User: The target is a CENP-V/GFA domain-containing protein from Burkholderiales: MNELPLHEGGCLCGAVRYRIEGEPLTSGLCHCASCRRASGAPAVAWLTVHRDRFDWLTGAPFSYRSSPGVLRTFCGQCGTPLTYRRAGEETLDVTTATLDAPQDYPPREDTWPEERLPWFPCLASEAGAARLG

The starting minibinder is: GLDFYERHELAFEVMDEYLAERLGVPIEEIEGVPMVAHIVDLEPTIEAAVEAADIPGVSNEEIREAVRELLPEVAAEYRRRAAAQ

In silico complex, binder last:
């Protein structure tokens, strides 16, 4: 079998679309302050994929260089955050909530739990597990 | 050819070189300056996003002005390097 399943997603307004080929590498929930500020959300779900398995299909997102080698992409029309990547890495992260079928990719781990807002549950809490599952 | 991320990294690299020379500071002081880019085909747009950036001896307004003024030269050099790939 040489064909891999395709998964698509995009921004709120539809101007920027992407696809992912095959199975993602990891799925996580990031609590860090940078992710919170970049999204306006208390935490961000990320799906990690190999860079060779990701393509932009429609439009071109804007890129924000927040620090050396770090790029966050977002739609310039509606602001939807889309990807995060460090230069030199073979992977990138895609915002899980922007997939067409995000329910298929529940986060399996928390990252930066030491920066979690105290009122926001994590996967290890009963409240967090109920919300994710 | 260059992919999306390689194009953005090249565009930032060219801007970093020109900006470091214009401002008279080491390039490592520039590589931390937050910037927003949008590249459609071979036309990059780059803006400084420098509310919190701090280069000793250089104001944020000097950085913003330098990026705006340098962009045409940076775009031309970016196109030359991108075409050489």
């Amino acid at each position: 079998m040489n064909e891999l399943p395709l998964h698509e997603g995009g921004c709120l307004c539809g101007a920027v679309r992407y696809r992912i080929e095959g199975e993602p590498l990891t799925s996580g929930l990031c609590h860090c302050a940078s992710c919170r500020r970049a999204s306006g959300a208390p935490a961000v779900a990320w799906l990690t994929v190999h860079r060779d398995r990701f393509d932009w299909l429609t439009g071109a997102p804007f890129s924000y260089r927040s620090s050396p080698g770090v790029l966050r992409t977002f739609c310039g029309q509606c602001g939807t955050p889309l990807t995060y990547r460090r230069a030199g890495e073979e992977t990138l992260d895609v915002t899980t909530a922007t997939l067409d079928a995000p329910q298929d990719y529940p986060p399996r781990e928390d990252t930066w739990p030491e920066e979690r807002l105290p009122w926001f549950p994590c996967l290890a809490s009963e409240a967090g597990a109920a919300r994710l599952g | 050819g260059l992919d999306f991320y390689e194009r953005h990294e090249l565009a930032f690299e060219v801007m970093d070189e020109y900006l470091a020379e214009r401002l008279g500071v080491p390039i490592e002081e520039i590589e931390g300056v937050p910037m927003v880019a949008h590249i459609v085909d071979l036309e990059p747009t780059i803006e400084a996003a420098v509310e919190a950036a701090d280069i000793p001896g250089v104001s944020n307004e000097e950085i913003r002005e330098a990026v705006r003024e340098l962009l045409p030269e940076v775009a031309a050099e970016y196109r030359r390097r991108a075409a050489a790939q």

Where do they meet?

Advisor: The binder's strand, Met35 to His38, pairs with the target's strand around Ser63 and Arg65. The binder's first helix lies across the neighbouring sheet, touching the target's Trp56, Leu71, Thr73 and Arg85. Every structure and outcome here is computed, and none has been checked by experiment.

User: The first round puts tyrosine in place of the binder's Phe12, which packs against target Arg65 and Leu71, and leucine in place of Ala37, whose backbone pairs with target Ser63. How does that alter recognition?

Advisor: Predicted recognition worsens sharply, with no reliable bound arrangement. Both side chains grow, so crowding is plausible, but either could be responsible. The starting design remains the current lead.

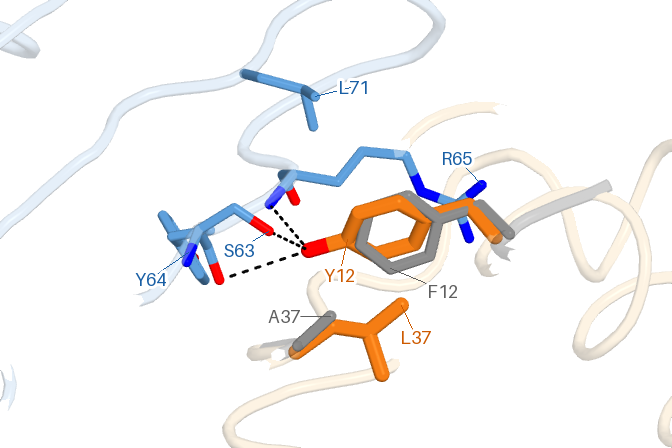
Tyrosine replacing Phe12 and leucine replacing Ala37 near target Ser63, Arg65 and Leu71, with old side chains gray, new ones orange and target residues blue. These views use one predicted model apiece and draw its polar contacts as dashes; a bond that most other predictions lack is treated as absent in the text.

User: Next come isoleucine in place of His8, which touches target Ser63, and proline in place of Val36, which touches target Tyr64. Tell me plainly, does that help or harm?

Advisor: It greatly harms predicted binding, and the model cannot place the binder confidently. Proline may distort the pairing strand, though isoleucine could contribute. Neither stays.

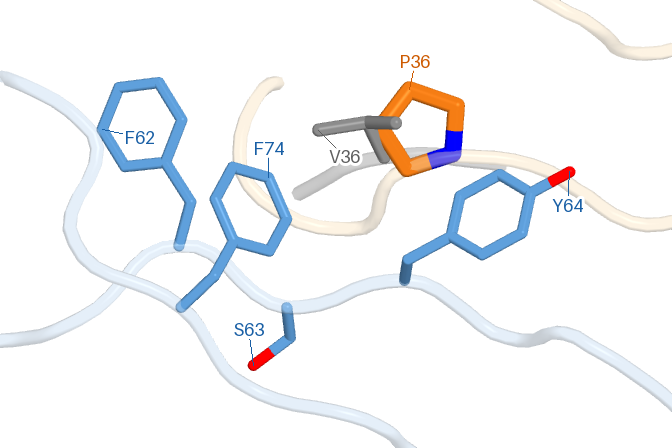
Proline replacing Val36 beside target Phe62, Tyr64 and Phe74.

User: Take isoleucine in place of Met35 and valine in place of Ala37, whose backbones pair with target Arg65 and Ser63 respectively. True or false: this variant binds less tightly than the current lead.

Advisor: True, far less tightly by prediction, with no dependable docking. These branched residues usually suit strands, so perhaps their shapes fit poorly here. Both are dropped.

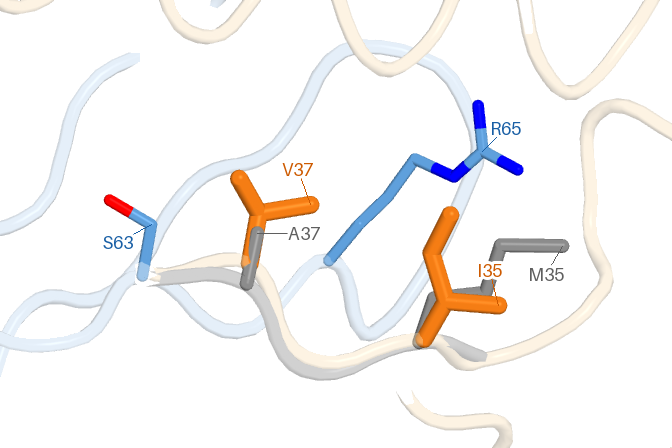
Isoleucine replacing Met35 and valine replacing Ala37 opposite target Ser63 and Arg65.

User: Now tyrosine in place of Phe4, which rests on target Trp56, Pro61 and Thr73, and proline in place of Val50, a loop residue without lasting target contact. Does this bind more tightly?

Advisor: Yes, it is predicted to, and it becomes the current lead. Tyr4 keeps the packing and hydrogen-bonds to the target's Ser63 and Pro61 backbone, while binder Val36 gains target Phe74. Pro50 stays off the interface but might stiffen its loop, so the credit cannot be assigned.

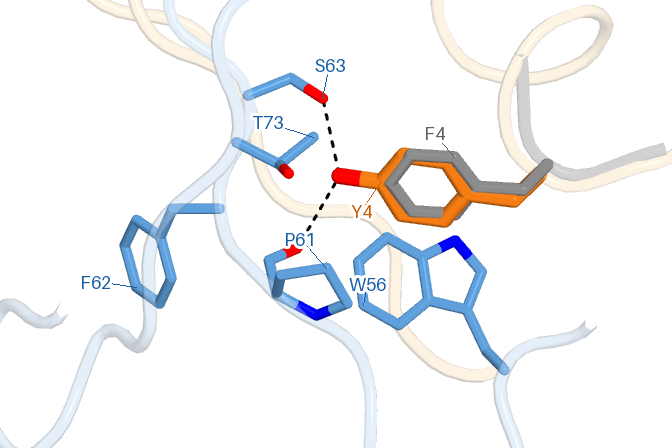
Tyrosine replacing Phe4 among target Trp56, Pro61, Ser63 and Thr73.

User: Suppose phenylalanine returns in place of Tyr4, with those hydrogen bonds at stake, alongside leucine in place of Pro34, a loop residue on target Tyr64. A weaker or stronger partner?

Advisor: Apparently neither, in the model, so the current lead stands. Phe4 packs without the hydrogen bonds, and Leu34 touches target Tyr64 and Ser66. Either the bonds matter little or leucine offsets their loss.

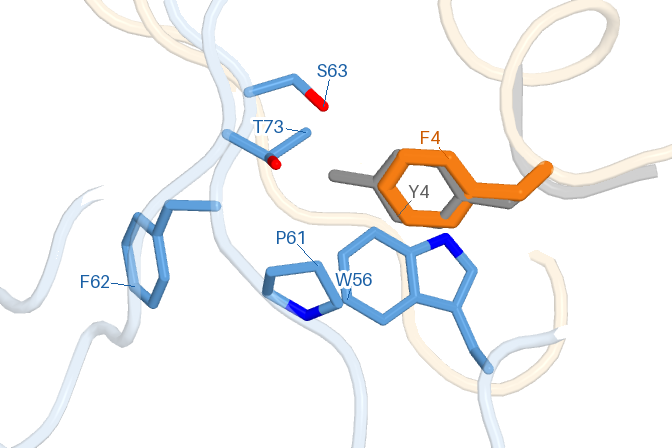
Phenylalanine replacing Tyr4 near target Trp56, Pro61, Ser63 and Thr73.

User: Predict the consequence of lysine alone in place of Phe12, the helix residue against target Arg65 and Leu71.

Advisor: Probably much weaker engagement, so Phe12 stays. Lys12 reaches both residues and hydrogen-bonds to target Ser63, but it likely suffers from bringing a positive charge beside arginine and giving up the ring's broad nonpolar face.

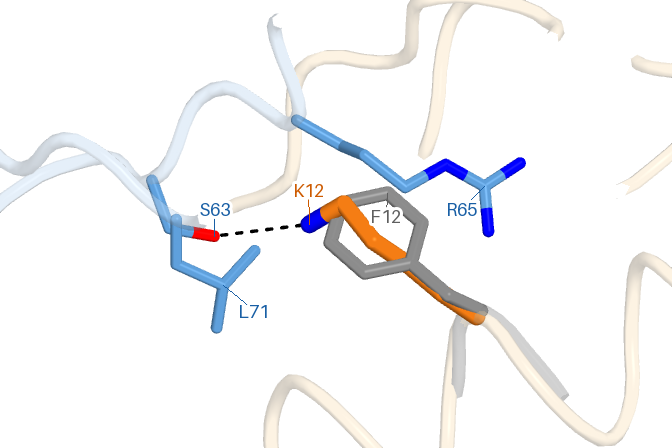
Lysine replacing Phe12 by target Ser63, Arg65 and Leu71.

User: How is recognition altered by tryptophan in place of Tyr4, on the target's Trp56 patch, plus glutamate in place of Asp16, which forms a salt bridge with target Arg65?

Advisor: Predicted recognition worsens, and both are discarded. Glu16 keeps the bridge. Trp4 adds target Leu71 but lacks tyrosine's hydrogen bonds. Binder Tyr5 loses target Thr83 and Leu92, and binder Glu9 loses its bridge to target Arg85, suggesting that the helix shifts, perhaps to accommodate the larger ring.

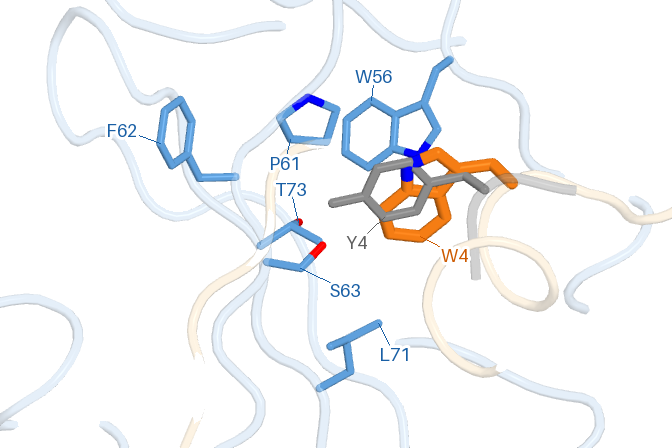
Tryptophan replacing Tyr4 near target Trp56, Pro61, Leu71 and Thr73.

User: What about glutamate in place of Gly32, which grazes target Pro68 from the second helix, and lysine in place of Pro34, on target Tyr64? Help or harm?

Advisor: They help predicted binding, and this becomes the current lead. Glu32 rests against target Pro68, while Lys34 lies along target Tyr64 and Ser66. Longer side chains may cover this edge better while leaving their charges in water, though their separate contributions are unknown.

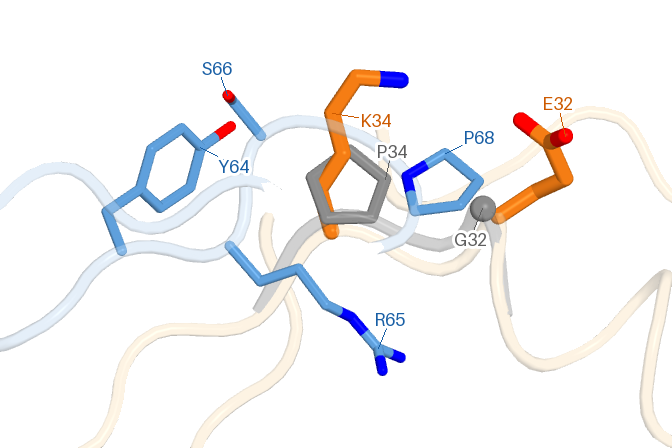
Lysine replacing Pro34 and glutamate replacing Gly32 near target Tyr64, Ser66 and Pro68.

User: Consider tyrosine in place of Asp16, the partner of target Arg65, and alanine in place of Lys34, on target Tyr64 and Ser66. True or false: binding is less tight.

Advisor: True, as modelled, so neither is kept. Ala34 touches the same residues. Tyr16 packs against and hydrogen-bonds to target Arg65, but the salt bridge disappears, and the binder's backbone bonds to that arginine move from Ile30 and Val33 to Glu31. Lost charge pairing or alanine's smaller surface could explain it.

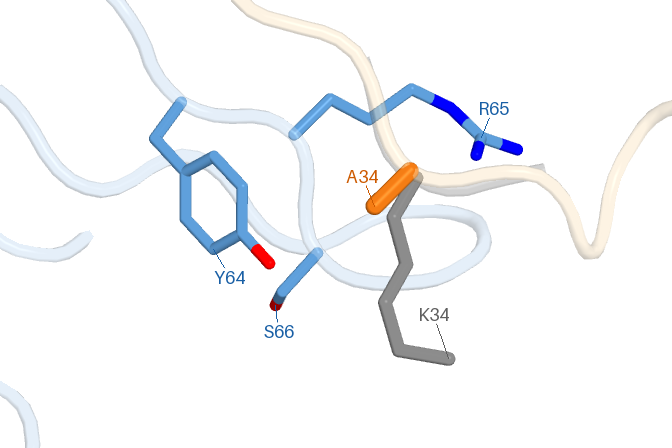
Alanine replacing Lys34 beside target Tyr64 and Ser66.

User: With only leucine in place of Tyr4, which packs on the target's Trp56 patch and bonds to its Pro61 and Ser63, is binding tighter?

Advisor: No, predicted binding is essentially unchanged, and Tyr4 stays. Leu4 keeps target Trp56 and Pro61 but loses Thr73 and the hydrogen bonds. Binder His8 now bonds to target Ser63, and binder Asp3 switches from target Arg51 to Arg85. Nonpolar packing seems to matter more at position 4 than a ring or hydroxyl.

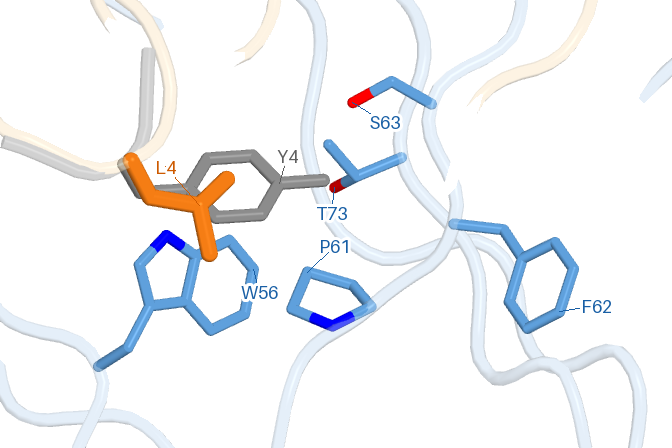
Leucine replacing Tyr4 near target Trp56, Pro61 and Thr73.

User: Does tryptophan in place of Lys34, along target Tyr64 and Ser66, make a weaker or stronger partner?

Advisor: Much weaker, the prediction suggests, and no convincing complex forms. Proline, leucine, lysine and alanine all allow docking here, so the bulky double ring may simply not fit. Lys34 stays.

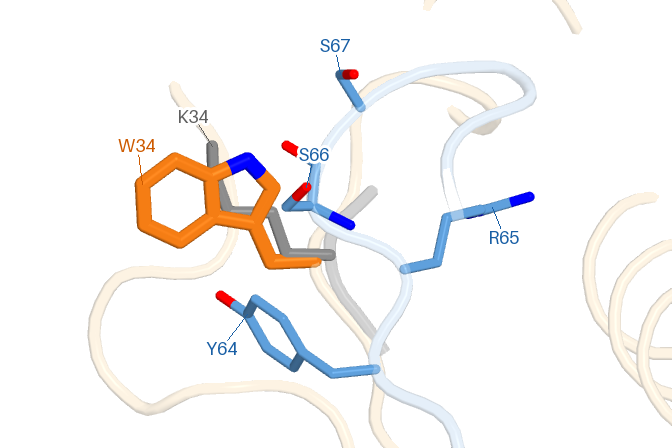
Tryptophan replacing Lys34 near target Tyr64, Ser66 and Ser67.

User: Predict the effect of tyrosine in place of His8, on target Ser63, together with threonine in place of Phe12, on target Arg65 and Leu71.

Advisor: Probably weaker engagement, leaving the current lead intact. Tyr8 touches target Ser63 and Leu71, but Thr12 hardly reaches Arg65. Binder Val36 also loses target Phe62 and Phe74. Threonine may be too small to stand in for the ring, though tyrosine could share the blame.

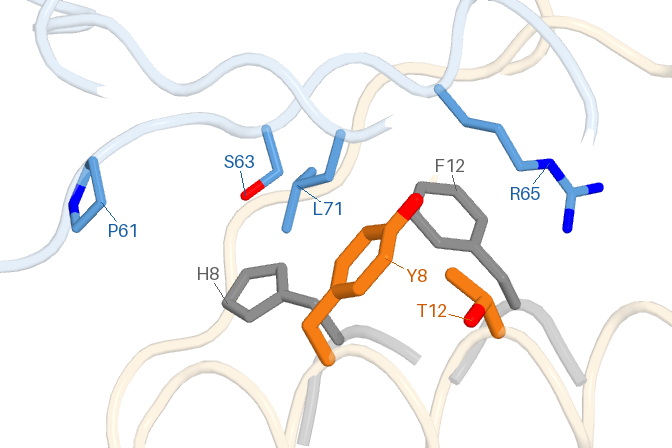
Tyrosine replacing His8 and threonine replacing Phe12 near target Ser63, Arg65 and Leu71.

User: How does glutamate in place of Asp3, which forms a salt bridge with target Arg51, alter recognition?

Advisor: Predicted recognition improves, giving a new current lead. Glu3 makes no lasting target contact, and binder Glu6 loses its bridge to Arg51 too. Instead, the backbone of binder Gly1 bonds to target Phe54 and Asp55, and binder Leu2 packs against Arg51. The benefit seems indirect, with the chain's tip settling against the target's strand.

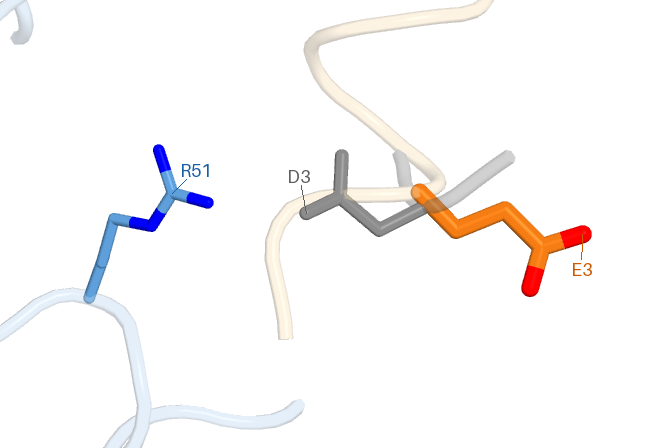
Glutamate replacing Asp3 near target Arg51.

User: Now serine in place of Gly1, bonded to target Phe54 and Asp55, and glutamine in place of Met35, paired with target Arg65. Plainly, help or harm?

Advisor: They harm predicted binding and are dropped. Gln35 keeps the backbone pairing, while Ser1 bonds to the backbone of target Arg51 and Phe54 and loses Asp55. Glycine's flexibility or methionine's nonpolar character may matter, but the contacts do not settle it.

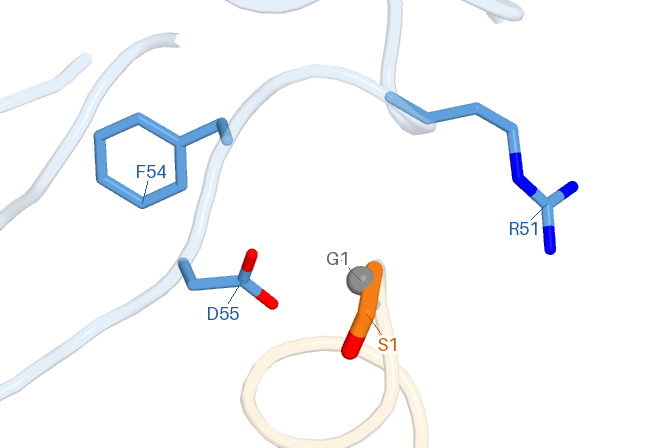
Serine replacing Gly1 beside target Arg51, Phe54 and Asp55.

User: Take glutamine in place of Glu9, which now only brushes target Leu71, Arg85 and Ala87. True or false: binding is less tight.

Advisor: True, by prediction, so Glu9 stays. Gln9 packs against target Leu71, but is neutral. Glutamate may attract target Arg85 even without a steady salt bridge.

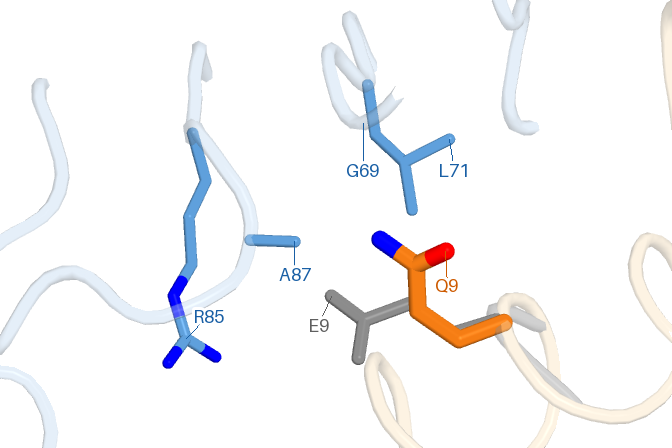
Glutamine replacing Glu9 near target Leu71, Arg85 and Ala87.

User: Next are phenylalanine in place of Tyr4, on the target's Trp56 patch, and tryptophan in place of Phe12, on target Arg65 and Leu71. Is binding tighter?

Advisor: No, computed binding is weaker, and neither is kept. Both rings keep their packing partners, but position 4 loses its hydrogen bonds and binder Leu2 loses target Arg85. Since position 4 tolerates losing its hydroxyl in other rounds, Trp12 is the likelier cause, though it is not tested alone.

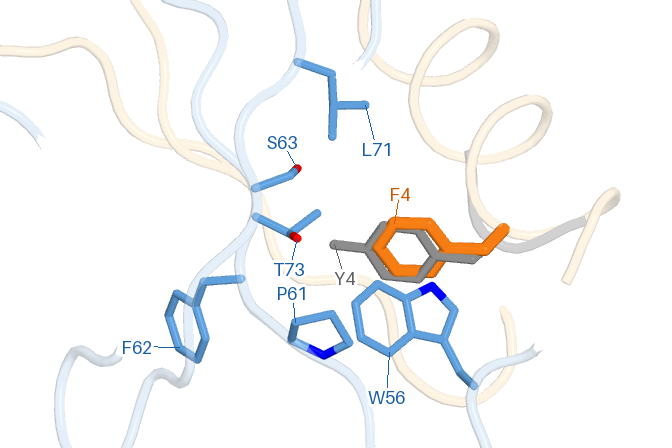
Phenylalanine replacing Tyr4 near target Trp56, Pro61, Ser63 and Thr73.

User: Consider proline in place of Val36, now against target Phe62 and Phe74, and phenylalanine in place of His38, which touches target Phe62 and bonds to the backbone of Ala60. Weaker or stronger?

Advisor: Far weaker, it appears from the model, which finds no trustworthy placement. Both rounds with Pro36 end this way, consistent with a distorted strand, although each carries a second substitution. Phenylalanine also cannot make histidine's side-chain hydrogen bonds. Both are dropped.

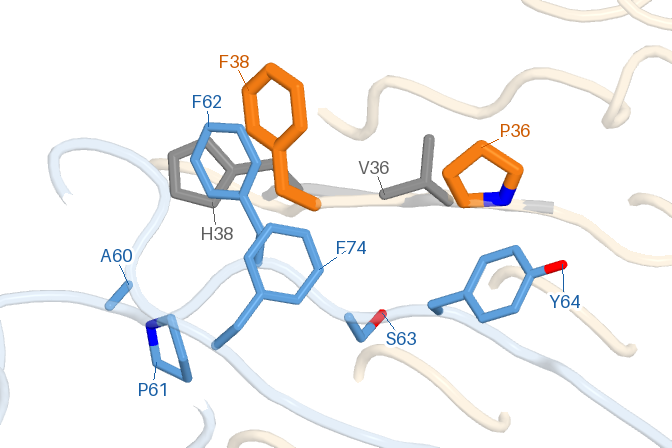
Phenylalanine replacing His38 and proline replacing Val36 near target Ala60, Phe62 and Phe74.

User: Which design is best overall, and what does this target want?

Advisor: The best carries Glu3, Tyr4, Glu32, Lys34 and Pro50, and is predicted to bind far better than the start: GLEYYERHELAFEVMDEYLAERLGVPIEEIEEVKMVAHIVDLEPTIEAAPEAADIPGVSNEEIREAVRELLPEVAAEYRRRAAAQ

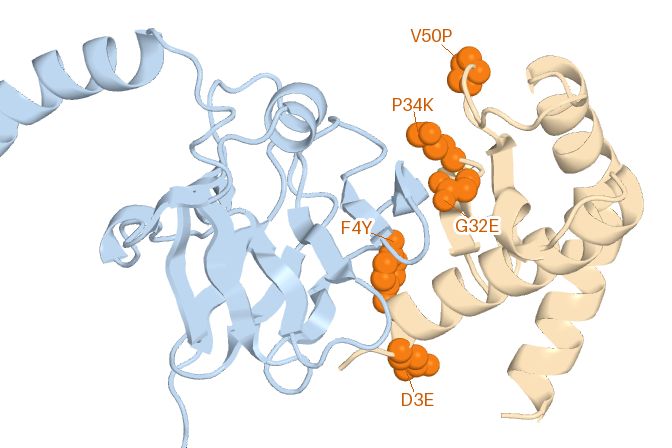
The final complex, with the target pale blue, the binder pale orange and side chains that differ from the start as orange spheres.

The predictions favor an intact binder strand, with Met35 and Ala37 pairing with target Arg65 and Ser63, Val36 against target Phe62 and Phe74, and His38 bonding to target Ala60. Variants with proline at 36 or larger residues at 37 fare badly, though always alongside another substitution.

On the binder's first helix, they favor tyrosine or leucine at 4 against target Trp56 and Pro61, and phenylalanine at 12 against target Arg65 and Leu71, where lysine is especially costly. Tyr5, never varied, packs nearby and bonds to target Thr83. Acidic residues at binder positions 9 and 16 appear to suit target Arg85 and Arg65.

At the edges, the predictions favor glutamate at binder position 3, with Gly1 lying against the target's strand, and the pairing of Glu32 and Lys34 by target Pro68 and Tyr64. They disfavor tryptophan at 34 and, less certainly, at 4 and 12.